The target was a DP-EP family protein from Shewanella, possibly a single domain of it.

Target sequence: MLKATKSAESTPATVTVIVTVNLNVNGAPVFTYSDENIVINEETTITYALTDNTGKGLKFNGVAFCNPFDGIIDSVNVINNGDSIELTDTDKIVGTTSFQFILTNTVNTLLLVSADPQVINKNKD

Starting minibinder sequence: QRYYYTERNLRIIAGSLAASILALAEGRLPERQRRLALQHLRAIREFVRANRRDPEFRRAIRSAIARVRRRVRGNPKARRYFEFVFGDQ

Folding the sequences together gives this model.
């Protein structure tokens, strides 16, 4: 009967990363992250929360995966009215995936891609 | 208004979009990966549609559209996904 009770405790692990965007002296956006070395060993939801210091009204729009079909990330959900984006891993595929954030604003008049790829390492547990 | 339509941003998005279109056209994606690819196409389509009347935007994305078009050339199913995204351009 352990399998029946396990469904009641099946909340995926969560990790939160703060993504901060500032403008440099030339007015170009600069991305910084509270953690750049994400390692997951189990079903995990990774939430990226935006701190936008640019004054441009940035919102997450999605991600551009470097290899969109490696299977490591199962879903991408923009939440909190674009102030967060969740990447979910619910499978057993191990490996490394990488992506860049795509941001826009509420009225879709700008398009911004994060400068450096973000990396997620999925290990077997 | 200032727009962040850098060549680098557009090249990254064009590359990712082309990969998604080709994978969709192949028709062998697991359901979860198919949904991710379609989500990507829809997001770009809405952005393109929202800005299609802006002359500066139209000029900036010309090279990116050409990159995706070259990648899907010769593949009728991929061409249909390309038209879904860019058909009003």
């Amino acid at each position: 009967m352990l399998k029946a009770t396990k469904s009641a405790e099946s909340t995926p692990a969560t990790v939160t990363v703060i993504v901060t965007v500032n403008l440099n002296v030339n007015g170009a956006p600069v991305f910084t992250y509270s953690d750049e070395n994400i390692v997951i060993n189990e079903e995990t939801t990774i939430t990226y929360a935006l701190t936008d210091n640019t004054g441009k009204g940035l919102k997450f729009n999605g991600v551009a995966f470097c290899n969109p079909f490696d299977g490591i990330i199962d879903s991408v959900n923009v939440i909190n009215n674009g102030d967060s984006i969740e990447l979910t891993d619910t499978d057993k595929i191990v490996g490394t995936t990488s992506f860049q954030f795509i941001l826009t604003n509420t009225v879709n008049t700008l398009l911004l891609v994060s400068a450096d790829p973000q990396v997620i390492n999925k290990n077997k547990d | 208004q200032r727009y962040y339509y850098t060549e680098r941003n557009l090249r990254i998005i064009a590359g990712s979009l082309a990969a998604s279109i080709l994978a969709l056209a192949e028709g062998r994606l697991p359901e979860r990966q198919r949904r991710l690819a379609l989500q990507h196409l829809r997001a770009i389509r809405e952005f393109v549609r929202a800005n299609r009347r802006d002359p500066e935007f139209r000029r900036a994305i010309r090279s990116a559209i050409a990159r995706v078009r070259r990648r899907v050339r010769g593949n009728p199913k991929a061409r249909r996904y390309f038209e879904f995204v860019f058909g009003d351009q």

All structures were computer models, and the effects on binding were predicted by scoring them rather than measured.

## Round 1: H40F

The mutation H40F, in the binder's second helix, was superior to the starting design by the score. His40 had only grazed the target's Val63, whereas Phe40 lightly touched Val63, Ala64 and Ile102. A nonpolar ring probably suited these hydrophobic strand residues better than a polar one. The mutant became the working design.

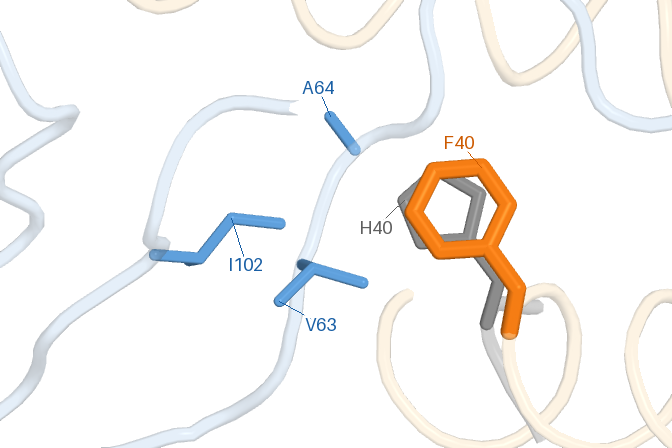
H40F beside the target's Val63, Ala64 and Ile102, with the old side chain gray, the new one orange and target residues blue. Here and below, any dashes link polar atoms that lie close in one sampled model; only those that persist from model to model count as bonds in the text.

## Round 2: R8K

R8K, in the first helix, proved inferior to the working design and was dropped. Arg8 had rested against the target's Ala115 and hydrogen-bonded to its backbone; Lys8 made no lasting contact. The charge was preserved, so arginine's longer reach and broad guanidinium group were probably what mattered.

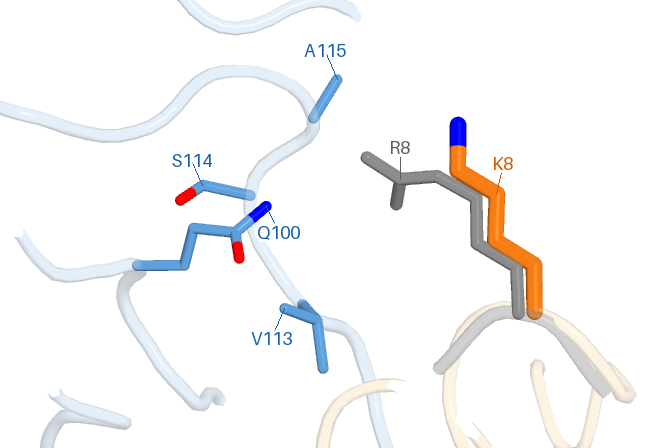
R8K with the target's Gln100, Val113, Ser114 and Ala115.

## Round 3: A50D

A50D gave a superior score and was carried forward. On the second helix, Ala50 had simply leaned on the target's loop residue Asn108. Asp50 formed a hydrogen bond with it, plausibly giving this polar residue a better partner than a methyl group.

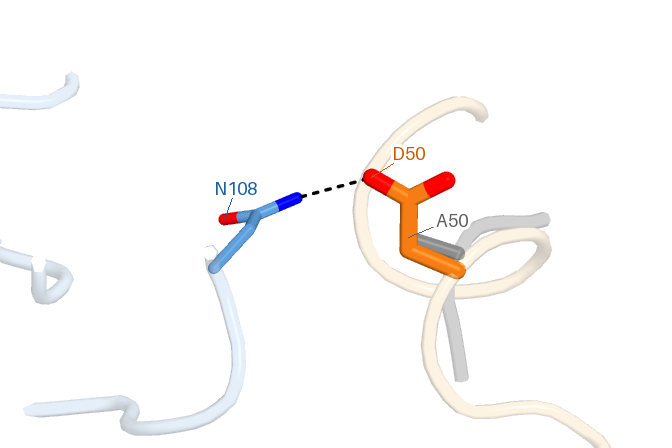
A50D next to the target's Asn108.

## Round 4: A19H

By the score, A19H was inferior, and the working design kept its alanine. Both Ala19 and His19 packed from the first helix onto the target's Pro68. The contacts did not explain the decline, though a rigid ring may have fitted awkwardly against this loop.

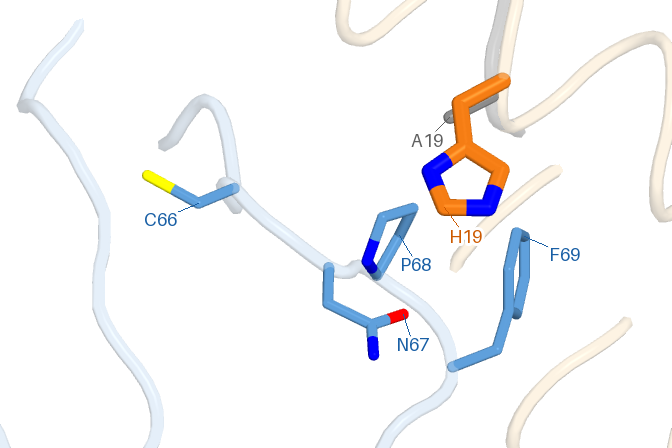
A19H facing the target's Cys66, Asn67, Pro68 and Phe69.

## Round 5: S16V

The first-helix mutation S16V was far inferior and was discarded. Ser16 had packed against the target's Ala64 and hydrogen-bonded to the backbone of Phe65. Val16 retained only the packing, and the binder's Tyr4 and Tyr5 also lost contacts. A branched, wholly nonpolar side chain may have been a poor neighbour for the exposed backbone.

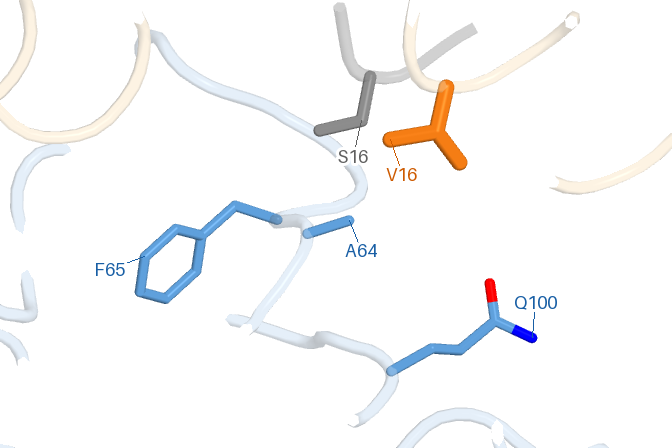
S16V near the target's Ala64, Phe65 and Gln100.

## Round 6: Q33N

Q33N scored far below the working design and was rejected. From the second helix, Gln33 had packed on the target's Gly71 and hydrogen-bonded to Asp74 and the Ile73 backbone. Asn33 merely brushed Pro68, Phe69 and Gly71. One methylene shorter, it apparently could not deliver the same amide group to those partners.

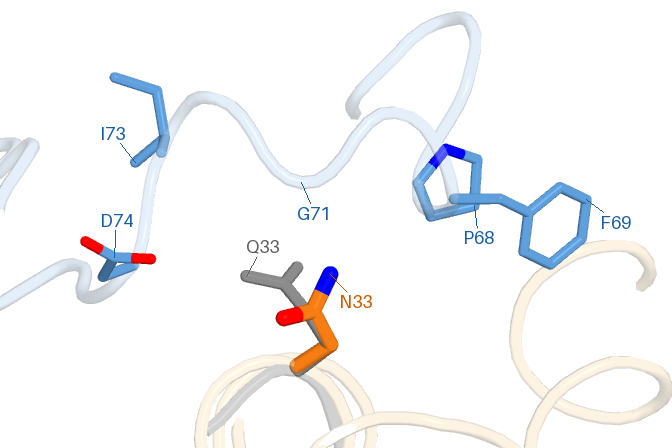
Q33N with the target's Pro68, Phe69, Gly71, Ile73 and Asp74.

## Round 7: S16E and S20Q

Together, S16E and S20Q were far inferior by the score, and neither was kept. Ser16 had engaged the target's Ala64 and Phe65, while Ser20, one turn along the first helix, had skimmed Pro68. The mutant could not be placed reliably on the target, so its contacts were unknown, and neither mutation could be blamed individually.

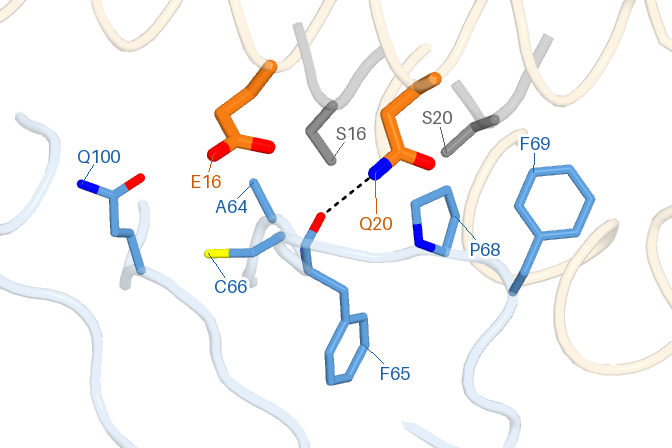
S16E and S20Q with the target's Ala64, Phe65, Cys66, Pro68, Phe69 and Gln100.

## Round 8: N9I

N9I produced a far inferior design, which was set aside. Asn9, in the first helix, had packed against the target's Val113. With isoleucine, the modelled binding arrangement became uncertain. Despite the hydrophobic neighbour, the site may have needed an amide able to pair with the loop's backbone.

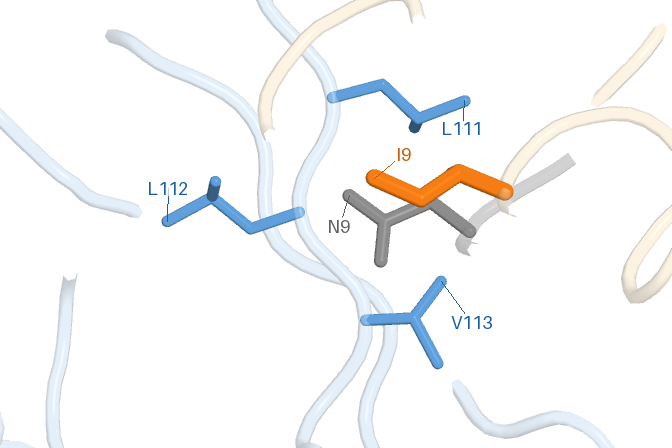
N9I alongside the target's Leu111, Leu112 and Val113.

## Round 9: A19F

With A19F the score was far inferior, so Ala19 again stayed. Phe19 packed on the target's Pro68 just as alanine had, leaving no obvious cause in the contacts. Taken with histidine, the result suggested that this position accommodated aromatic rings poorly.

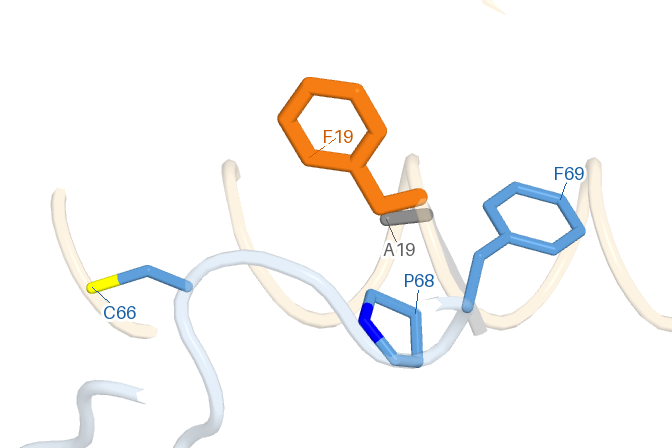
A19F opposite the target's Cys66, Pro68 and Phe69.

## Round 10: E26S

E26S was superior by the score and joined the working design. Glu26, in the first helix, had made no persistent target contact, and Ser26 only grazed the target's Phe69. Removing a charge near that aromatic ring may have helped. However, contacts of the binder's Tyr5 and Asn9 also shifted, leaving the cause uncertain.

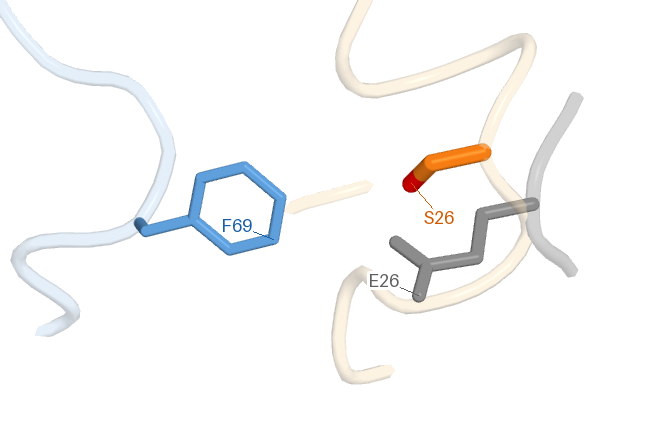
E26S near the target's Phe69.

## Round 11: A19R

A19R left the score essentially unchanged and was not adopted. Ala19 had been lightly touching the target's Cys66 and Pro68; Arg19 hydrogen-bonded to the Cys66 backbone, while the binder's Tyr5 lost several contacts. Size alone therefore seemed not to explain the earlier results here, since a long, flexible side chain was tolerated where rings were not.

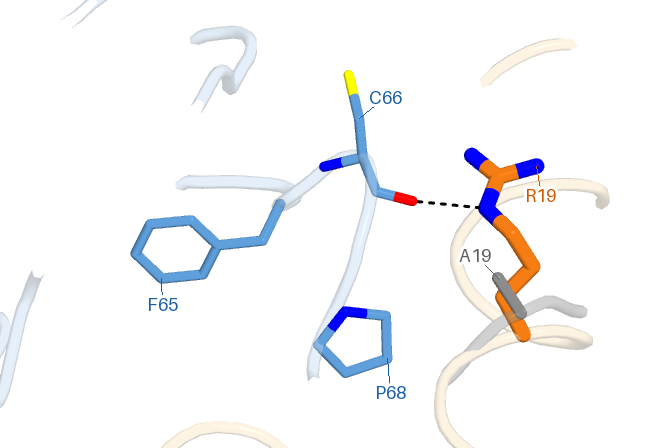
A19R with the target's Phe65, Cys66 and Pro68.

## Round 12: T6V

The score rated T6V superior, and it was retained. Thr6, early in the first helix, had packed on the target's Leu111 and hydrogen-bonded to its backbone. Val6 only brushed Thr109 and Leu111, and the binder's Ser16 lost its bond to the target's Phe65. These losses did not explain the gain, although a similarly shaped but nonpolar residue may have suited the leucine-rich loop.

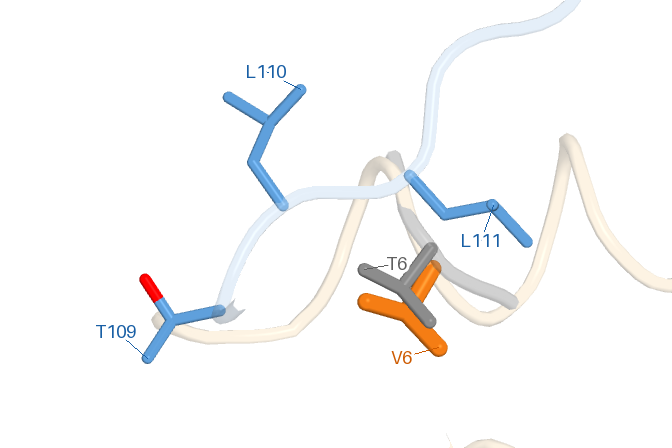
T6V beside the target's Thr109, Leu110 and Leu111.

## Round 13: Q1S

Q1S was about level with the working design, which kept Gln1. Neither residue held a steady contact with the target from the binder's N-terminal loop, consistent with a position that contributed little.

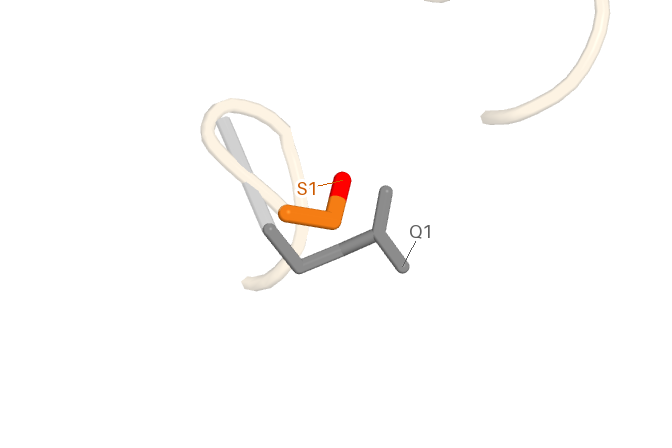
Q1S, with no target residue close enough to be drawn.

## Round 14: A23R

A23R came out inferior and was abandoned. Ala23, in the first helix, had nestled against the target's Pro68 and Phe69, but Arg23 packed only on Phe69. The binder's Leu29 also lost Pro68, and its Gln33 lost the bond to Ile73. Despite gains elsewhere, the long, charged side chain seemed to disturb the fit around this loop.

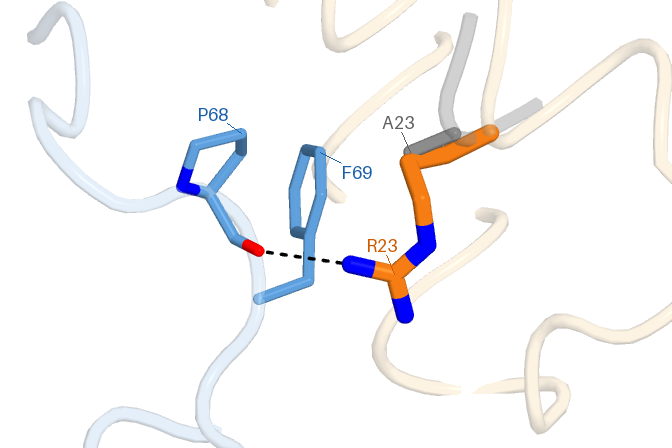
A23R against the target's Pro68 and Phe69.

## Round 15: S16K

S16K made no appreciable difference to the score, so serine remained. By now Ser16 only skimmed the target's Ala64, Phe65, Cys66 and Gln100. Lys16 packed against all of them and hydrogen-bonded to Gln100. Unlike valine, it was flexible and polar-tipped, which perhaps explained its acceptance, but the added contacts brought no predicted benefit.

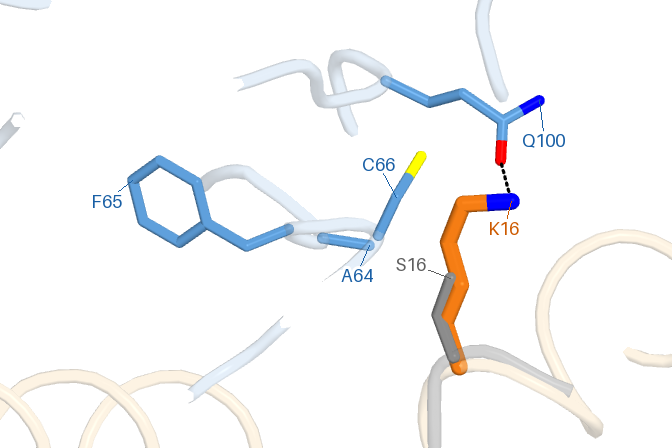
S16K among the target's Ala64, Phe65, Cys66 and Gln100.

## Round 16: A43V and F47L

The second-helix pair A43V and F47L was superior by the score, and both were kept. Ala43 had scarcely reached the target's Asn61, whereas Val43 packed on Asn61 and Ile102. Phe47 had lain along the target's Asn108 to Leu111; Leu47 retained Asn108 and Leu111, and the binder's Tyr5 and Val6 gained packing on Leu110. Redistributing hydrophobic bulk may have improved the fit, but the mutations' separate contributions were unknown.

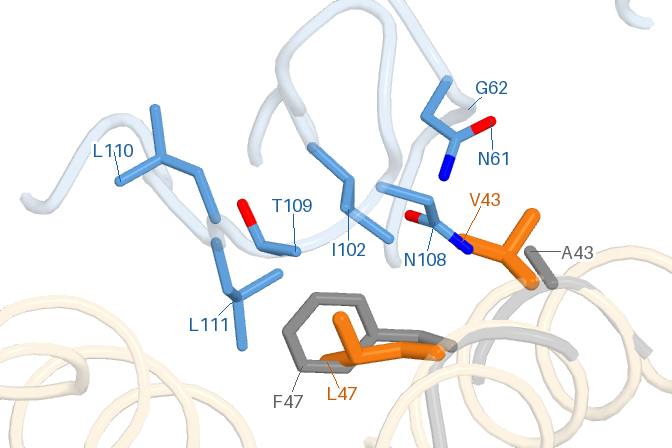
A43V and F47L with the target's Asn61, Gly62, Ile102 and Asn108 to Leu111.

## The final design

The best design overall combined T6V, E26S, H40F, A43V, F47L and A50D. It was far superior to the starting design by the score, and its interface was predicted with confidence.

Final sequence: QRYYYVERNLRIIAGSLAASILALASGRLPERQRRLALQFLRVIRELVRDNRRDPEFRRAIRSAIARVRRRVRGNPKARRYFEFVFGDQ

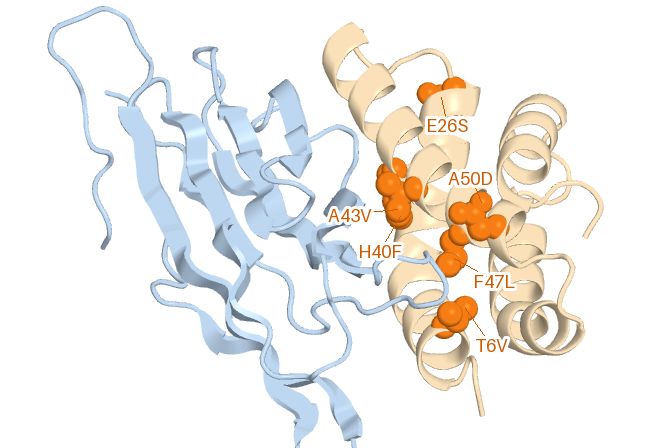
The final complex, with the target pale blue, the binder pale orange and side chains differing from the start as orange spheres.

## What the target wanted from a binder

The predictions favored nonpolar side chains facing the target's hydrophobic patches. The binder's Phe40 and Val43 covered Ile102, while its Tyr5, Val6, Leu10, Ile12, Ile13 and Leu47 lined the loop from Leu110 to Val113. Its small Ala23, together with Leu29, fitted against Pro68 and Phe69, and its Leu36 lay on Phe65 and Val76.

They also favored polar groups with the right reach. The binder's Asn9 bonded to the backbone of Leu111 and Val113, its Gln33 to that of Ile73, and its Asp50 and Asn51 to Asn108. Its Arg32 formed salt bridges with the target's Asp74 and Asp91. Arginine was preferred to lysine at binder position 8, and serine to glutamate at 26.

Within the binder, the predictions argued against aromatic rings at position 19, arginine at 23, a shorter amide at 33, branched hydrophobic residues at 9 or 16, and Glu16 combined with Gln20. Extra contacts alone did not ensure stronger predicted binding.